Mutating a nanobody against an ArnR1-like winged helix-turn-helix protein

Target, ArnR1-like winged helix-turn-helix domain-containing protein: MRRRSYIDVLVEILNEALNGCTKTRLIYRCNLNYQSSKRHLNKLLNARLLVKVKQTSNNATLYKTSEKGKELLQVLRRAKRLISG

Starting nanobody, numbered sequentially along the chain: QLQLVESGGGLVQAGGSMRLSCAASGFTGYVTIGWHRQAPGKQRELVAKIGYILIYYDDSVKGRFTISRDNTKNTVYLQMNSLKVEDTAVYYCAAIDESGGVEETYWGQGTQVTVSS

Predicted starting complex, target first:
């Protein structure tokens, strides 16, 4: 079975975090390990594709797909359609 | 000092045109800017949004409204054509600034648009 590409994992994280998501839930839902979570999350945060927000009810930090990240997702979906025909 | 200032509102007859301006100051990074409107007794709704690459329009205004950005003036415009009485509302400019790694939303004070029949 083929392993996910680096880009595939980034896209999965951005999709899961569209409405805000805890780090623990992201790691679980995107099947990340320690090294993968460090690499992918830092890249997304540094590029401002992912941002942090505070959840008012419990003061938890959520990771949320930024407006830039949402645009990237839309562009990638259009690109995949062009390649696939 | 981050600031959004709307201008261009007023009274116009149905079928007419109007151009709103949103002058943004103090923003140093990537910002998504949009126009929202709020009619009396209704919830504020997104009308149009201009991002880095993509533009969004609400279905109620497609083909009639055009959003644009003048990077040299740091200003976003909403050109409103074929205006209807239903377009009457206070129009607000909003910016989403994510350059600091945290989502921050800024609002202008609003400008009244009144479309008379």
């Amino acid at each position: 079975m083929r392993r996910r590409s680096y880009i595939d994992v980034l896209v999965e994280i951005l999709n899961e975090a569209l409405n805000g998501c805890t780090k623990t839930r992201l790691i679980y839902r995107c099947n990340l390990n320690y090294q993968s979570s460090k690499r992918h999350l830092n890249k997304l945060l540094n590029a401002r594709l992912l941002v942090k927000v505070k959840q008012t009810s419990n003061n938890a930090t959520l990771y949320k797909t930024s407006e830039k990240g949402k645009e990237l997702l839309q562009v990638l979906r259009r690109a995949k359609r062009l390649i696939s025909g | 000092q981050l600031q959004l200032v709307e201008s261009g509102g007023g009274l116009v007859q149905a079928g007419g045109s109007m151009r709103l301006s949103c002058a943004a100051s103090g923003f140093t990074g990537y910002v998504t800017i949009g126009w929202h409107r709020q009619a009396p007794g209704k919830q504020r709704e997104l009308v149009a949004k201009i991002g880095y690459i993509l533009i969004y329009y609400d279905d109620s205004v497609k083909g009639r409204f055009t959003i644009s950005r003048d990077n040299t003036k740091n200003t976003v415009y909403l050109q409103m054509n074929s205006l209807k009485v239903e377009d009457t509302a206070v129009y607000y400019c909003a910016a989403i600034d994510e350059s600091g790694g945290v989502e921050e939303t800024y609002w202008g004070q609003g400008t009244q648009v009144t479309v008379s029949s």

All structures and binding outcomes here are computed predictions, not measurements.

1. Does S99G, in the binder's CDR3 loop, hurt or help binding? Prediction: It hurts. Gly99 keeps the backbone hydrogen bond that Ser99 makes to target Arg48, and binder Glu98 gains one too, so the contacts do not explain the loss. Glycine may make the loop too flexible. The starting design remains the reference, the best design so far, on which each mutant is built.

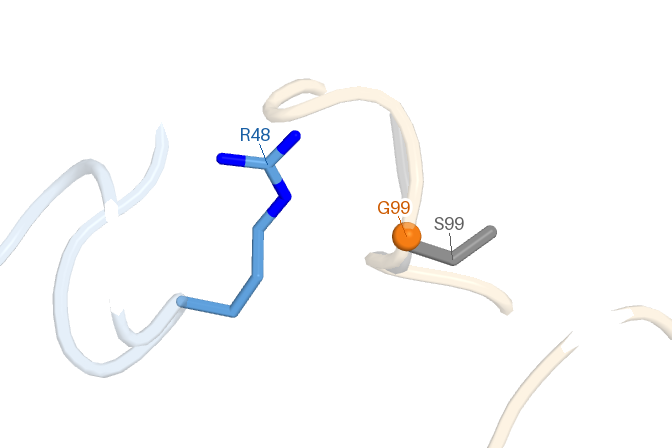
S99G beside target Arg48, with the old side chain gray, the new one orange and target residues blue. Dashes in these pictures mark polar contacts in a single prediction; some don't hold up in repeat predictions, and the text doesn't count them.

2. Should the mutant with L54F in CDR2 and E98Q in CDR3 bind worse than the reference? Prediction: No, it should bind better. Leu54 rests against target Glu71 and Gln74, and the larger Phe54 reaches further along that helix to Val75 and Arg78. Gln98 keeps a hydrogen bond to the backbone of target Glu67 while removing a negative charge beside it. Broader packing, reduced repulsion or both could be responsible. This mutant becomes the reference.

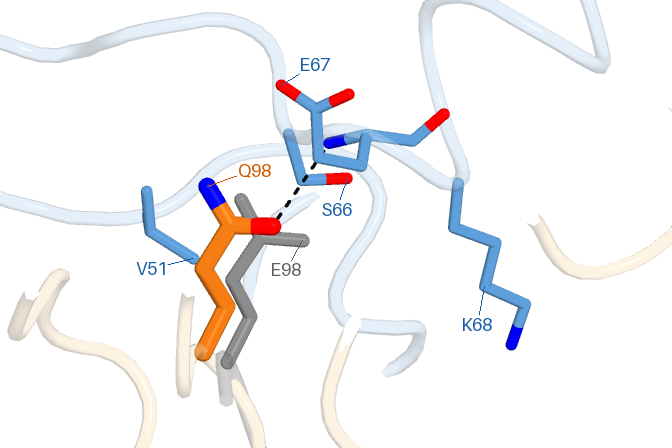
E98Q with target Val51, Ser66, Glu67 and Lys68.

3. In which direction, if any, does I96R in CDR3 move binding? Prediction: Sharply downward. Ile96 lies against target Glu67, where an arginine might seem to offer a salt bridge, yet the mutant cannot be placed reliably on the target. A long, charged side chain may not fit where the compact isoleucine does.

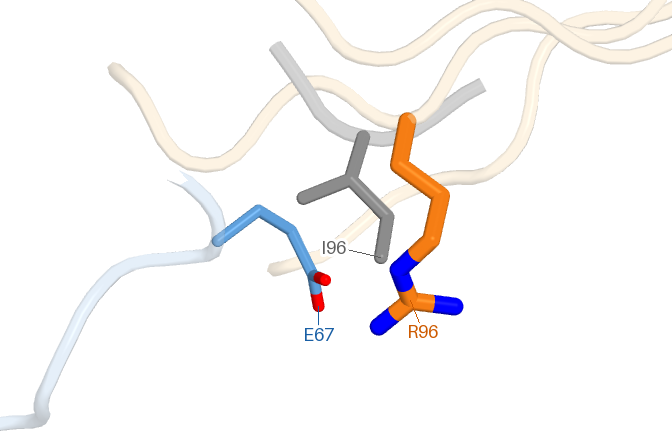
I96R beside target Glu67.

4. What would you expect from F54Y together with G101W in CDR3? Prediction: Much weaker binding is likely. In the reference, Phe54 covers the target helix and Gly101 forms a backbone hydrogen bond with target Lys52, on a strand. The mutant has no dependable bound model. Tryptophan may obstruct the close approach that glycine allows, though the pair leaves the cause open.

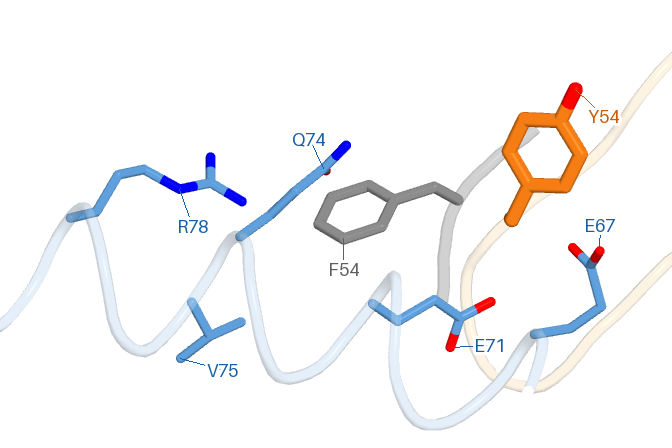
F54Y with target Glu67, Glu71, Gln74, Val75 and Arg78.

5. If the CDR2 mutant with Y52K and F54R were built, would it beat the reference? Prediction: Probably not; it would fall short. Lys52 loses the tyrosine's packing against target Lys68. Arg54 forms a salt bridge with target Glu67, but leaves Gln74, Val75 and Arg78 and approaches the target's positive Lys70. The new charge pair apparently cannot repay the lost packing and added repulsion.

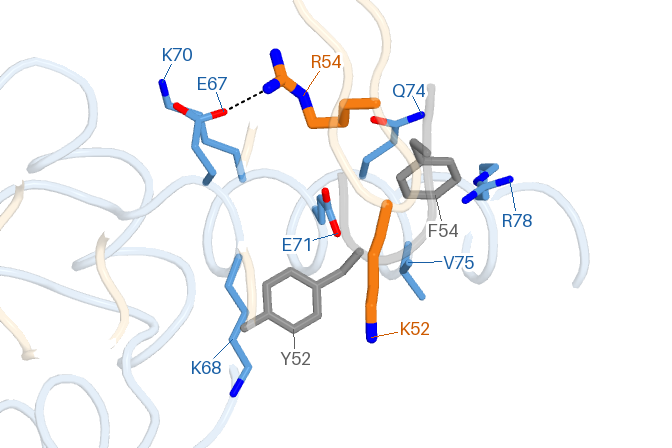
Y52K and F54R with target residues including Glu67, Lys68, Lys70 and Glu71.

6. Does combining F54I with E103L in CDR3 hurt or help? Prediction: It hurts badly. The mutations remove the ring lying on the target helix and the charge that pairs Glu103 with target Lys64. Either loss could matter, but the modeled complex is too uncertain to show what the replacements do.

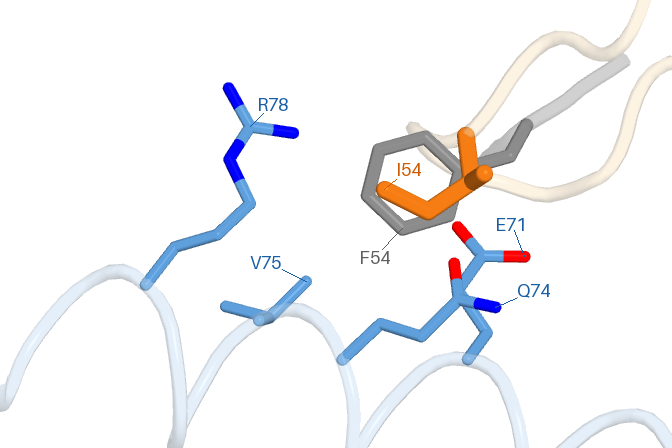
F54I with target Glu71, Gln74, Val75 and Arg78.

7. Should the CDR3 mutant with G100N and V102I bind worse than the reference? Prediction: No, about the same. Before and after, binder position 100 only grazes target Arg48, and position 102 only brushes target Val51 and Lys52. With the contacts so marginal, there seems little to gain or lose. Neither mutation is kept.

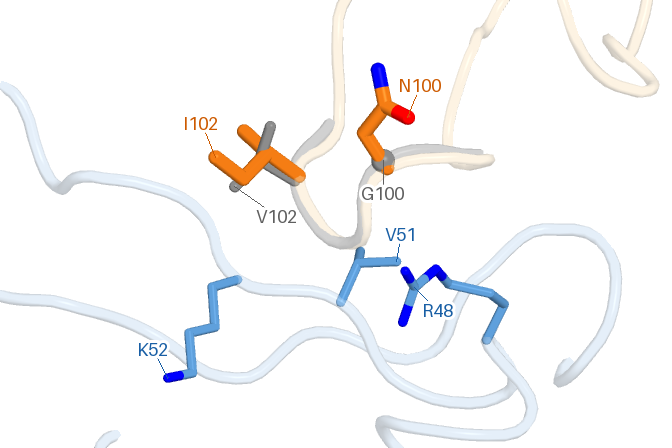
G100N and V102I with target Arg48, Val51 and Lys52.

8. Which way does binding move with G100Y and E103N? Prediction: Steeply downward. Tyr100 reaches target Leu45 and Asn103 meets target Val51 and Val53, but the salt bridge to Lys64 disappears. So do the backbone hydrogen bonds from binder positions 101 and 103 to target Lys52, and from Ser99 to target Arg48. The loop appears to slip out of alignment with the strand.

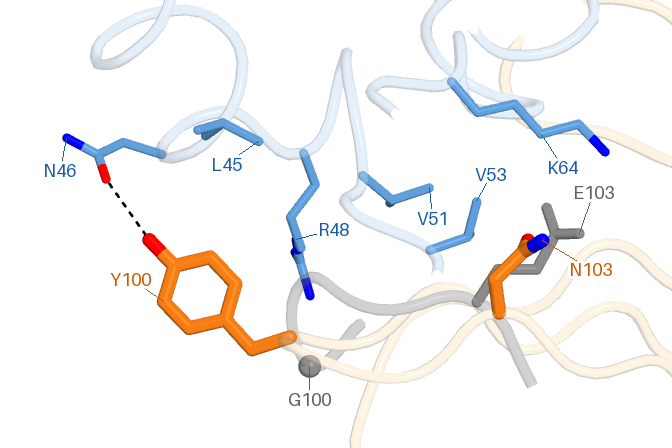
G100Y and E103N with target residues including Leu45, Arg48, Val51, Val53 and Lys64.

9. What would you expect if Q98M were applied? Prediction: Weaker binding, most likely. Met98 still touches target Val51 and Ser66 and adds contact with Arg48, but loses the glutamine's hydrogen bond to the Glu67 backbone. Binder Glu103 also loses its bonds to target Lys52 and Lys64. A polar tip at position 98 may help hold the whole loop in place.

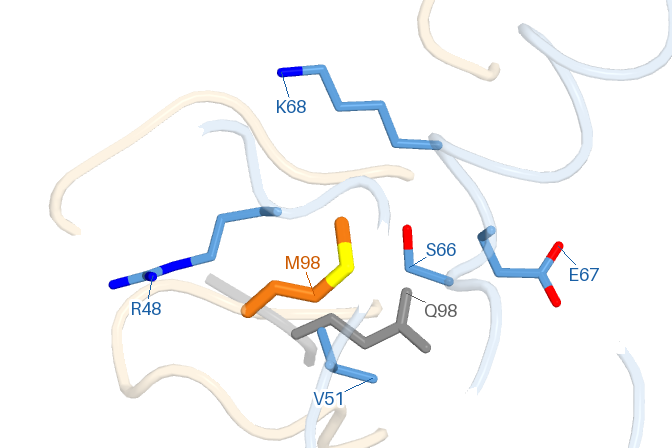
Q98M with target Arg48, Val51, Ser66, Glu67 and Lys68.

10. Would an S99I mutant beat the reference? Prediction: Probably not; it would bind less well. Ser99 makes a backbone hydrogen bond to target Arg48, whereas Ile99 finds no lasting contact. Binder Gln98 and Gly101 also lose their hydrogen bonds to target Glu67 and Lys52, respectively, suggesting that the branched side chain distorts the loop.

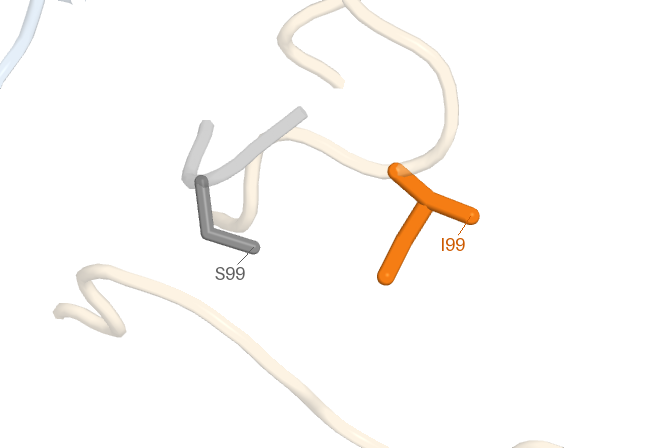
S99I, with the old binder laid onto the new pose and no target residue near enough to draw.

11. Do F54E and V102H together hurt or help? Prediction: They hurt greatly. No trustworthy bound arrangement emerges. Val102 has little contact to lose, while Glu54 replaces a well-packed ring with a negative charge near target Glu71. That is a plausible cause, although a cost from His102 cannot be excluded.

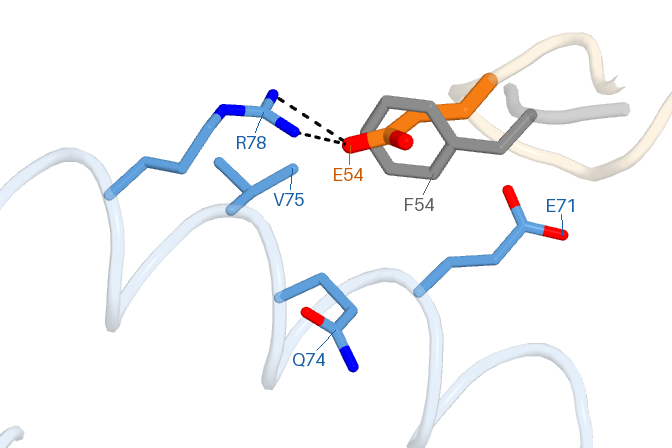
F54E with target Glu71, Gln74, Val75 and Arg78.

12. Should the mutant with T32Y in CDR1 and V102W bind worse than the reference? Prediction: No, better. Tyr32 keeps the threonine's contact with target Glu67 and adds packing and a hydrogen bond to Glu71. Where valine hardly reaches the target, Trp102 spreads over its Lys52, Val53, Lys54 and Thr61. Lysine's long hydrocarbon stem makes a good surface for a ring, and either aromatic could contribute. This mutant becomes the reference.

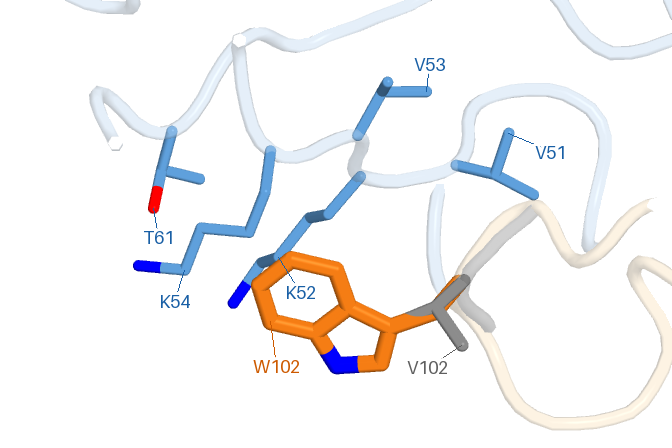
V102W with target Val51, Lys52, Val53, Lys54 and Thr61.

13. In which direction does I53L in CDR2 shift binding? Prediction: No real shift. Both residues lie against target Glu71 and hydrogen-bond to it through the backbone, so the two similar side chains seem interchangeable. The reference keeps Ile53.

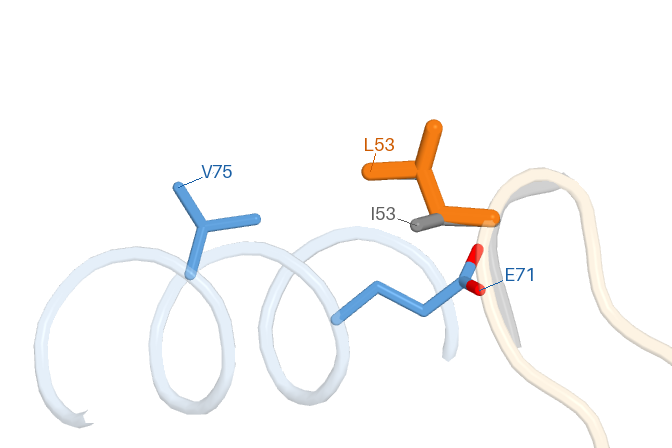
I53L with target Glu71 and Val75.

14. What would you expect from F54Y with E103W? Prediction: Roughly unchanged binding. Tyr54 reproduces the phenylalanine's contacts, which points toward G101W as the trouble in mutant 4. Trp103 gives up the salt bridge to target Lys64, but keeps the backbone bond to Lys52 and adds packing against Val51, Ser66 and Glu67, perhaps an even trade. Neither mutation is carried forward.

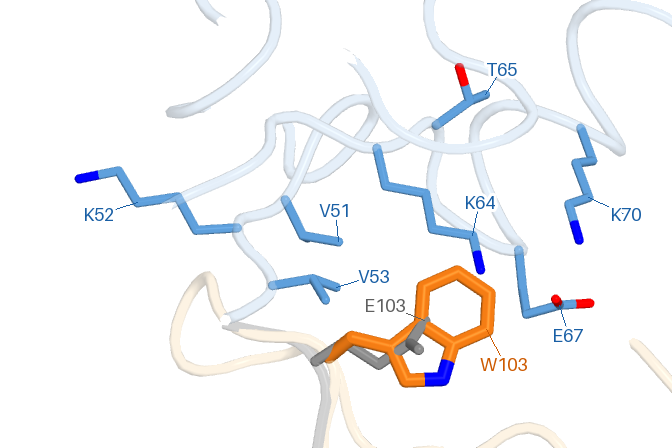
E103W with target residues including Val51, Lys52, Val53, Lys64 and Glu67.

15. Would a mutant with Y32T and W102Y beat the reference? Prediction: Probably not; it would fall short. Returning to Thr32 removes that position's packing and hydrogen bond with target Glu71. Tyr102 touches only target Lys52, leaving Val53, Lys54 and Thr61. Both smaller side chains cover less of the target, and their costs cannot be separated.

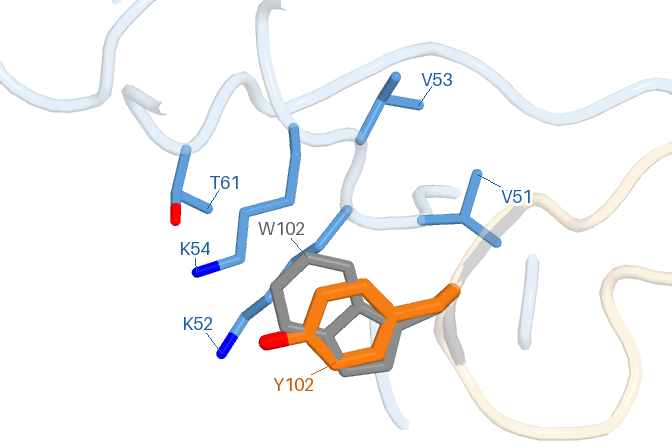
W102Y with target Val51, Lys52, Val53, Lys54 and Thr61.

16. Does F54R combined with S99Q hurt or help? Prediction: It hurts severely. Phe54 on the helix and Ser99 beside target Arg48 are both replaced, and no reliable complex remains to inspect. The result fits earlier losses involving Arg54 or the removal of Ser99.

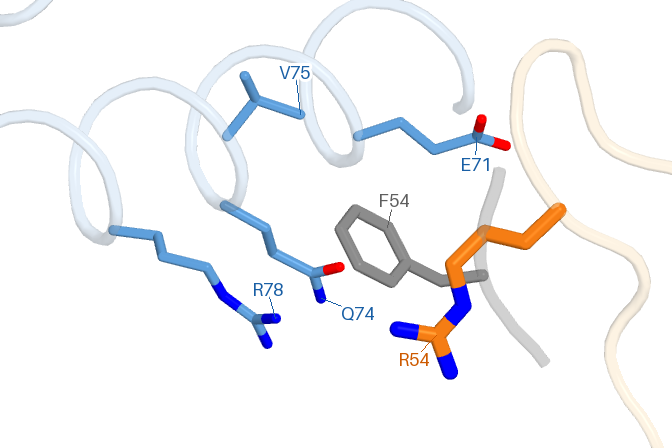
F54R with target Glu71, Gln74, Val75 and Arg78.

17. Should the G100S mutant bind worse than the reference? Prediction: No, it should bind better. Ser100, like glycine, only skims target Arg48, so its own contacts do not explain the gain. Binder Gln98 now also rests against target Glu67, and a small serine may steady the loop in a way the larger residues tried here do not. This mutant becomes the reference.

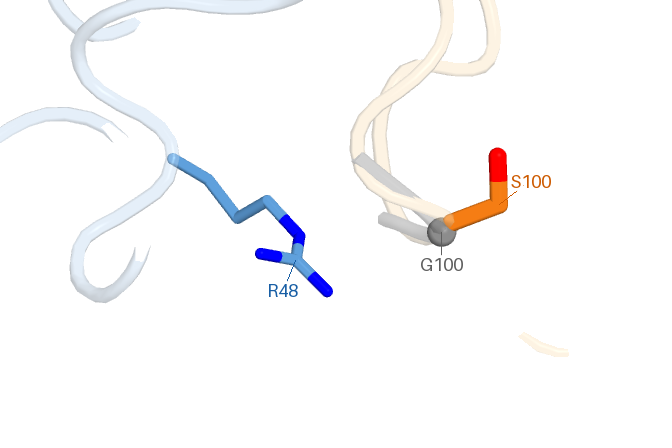
G100S beside target Arg48.

18. Which way does Y52F move binding? Prediction: Neither way, to speak of. Phe52 keeps the backbone hydrogen bond to target Glu71, so the tyrosine hydroxyl seems dispensable, even though binder Tyr32 loses contact with target Lys68. The reference keeps Tyr52.

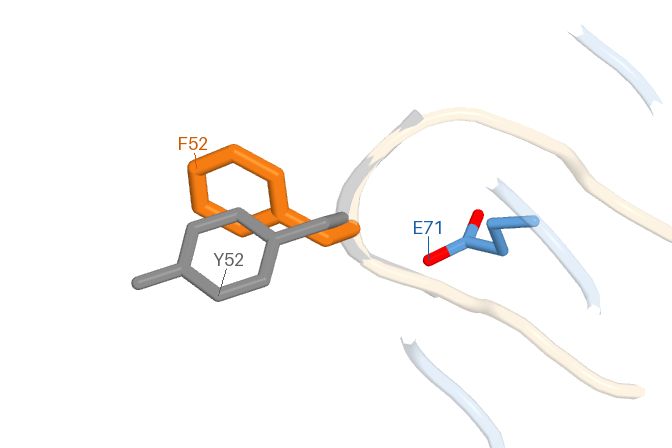
Y52F beside target Glu71.

19. What would you expect from G51Q and F54L, both in CDR2? Prediction: Far weaker binding, probably. Gly51 scarcely meets the target, while Gln51 lies against its Glu71 and hydrogen-bonds to Gln74. However, Leu54 loses target Gln74, Val75 and Arg78, and binder Tyr32 loses its hydrogen bond to Glu71. The missing ring, crowding by glutamine or both may outweigh the new bond.

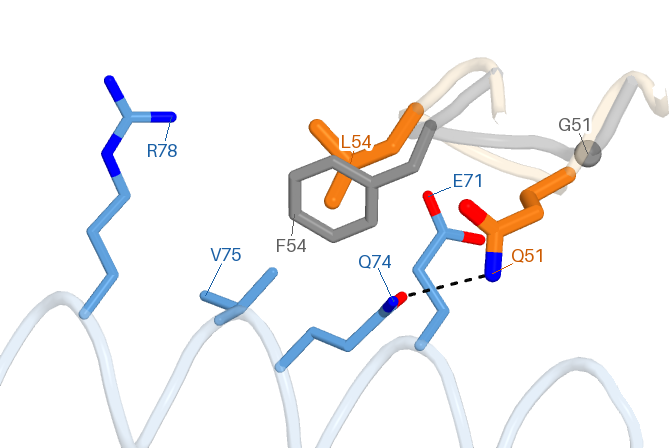
G51Q and F54L with target Glu71, Gln74, Val75 and Arg78.

The best design is mutant 17, carrying T32Y, L54F, E98Q, G100S and V102W. It is predicted to bind far better than the starting nanobody, with a confidently modeled interface.

Final sequence: QLQLVESGGGLVQAGGSMRLSCAASGFTGYVYIGWHRQAPGKQRELVAKIGYIFIYYDDSVKGRFTISRDNTKNTVYLQMNSLKVEDTAVYYCAAIDQSSGWEETYWGQGTQVTVSS

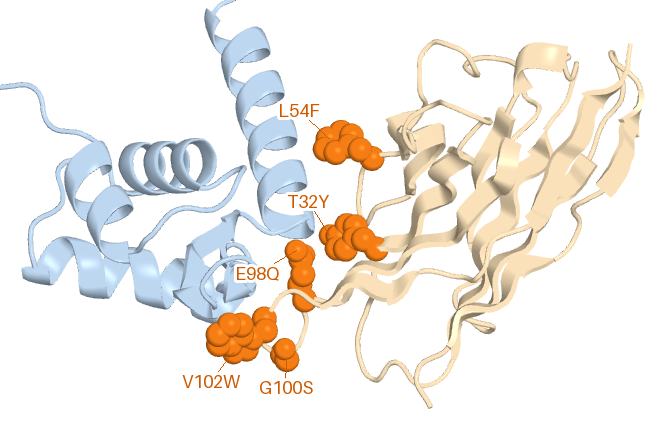
The final complex, with the target pale blue, the binder pale orange and side chains that differ from the start as orange spheres.

On the target's helix from Glu67 to Arg78, the predictions favor aromatic coverage: phenylalanine at binder position 54, with tyrosine apparently tolerated, and a tyrosine at 32 that can hydrogen-bond to target Glu71. Binder positions 52 to 54 hold that same glutamate through their backbone, and 52 and 53 accept close substitutes. Target Glu67 is met by a salt bridge from binder Lys49, a compact hydrophobic Ile96 and a neutral, polar Gln98.

Along the target's strands and neighboring loop, the predictions favor a CDR3 with serines at 99 and 100, glycine at 101 and a broad tryptophan at 102. Position 103 does best when it keeps its backbone bond to target Lys52, with either a glutamate pairing with Lys64 or a tryptophan packing over it. Several of these preferences rest on paired mutations, so individual contributions remain uncertain. The predictions argue against arginine at 96, methionine at 98, replacing Ser99, charged or aliphatic residues at 54, and mutations that pull the CDR3 backbone away from the target strand.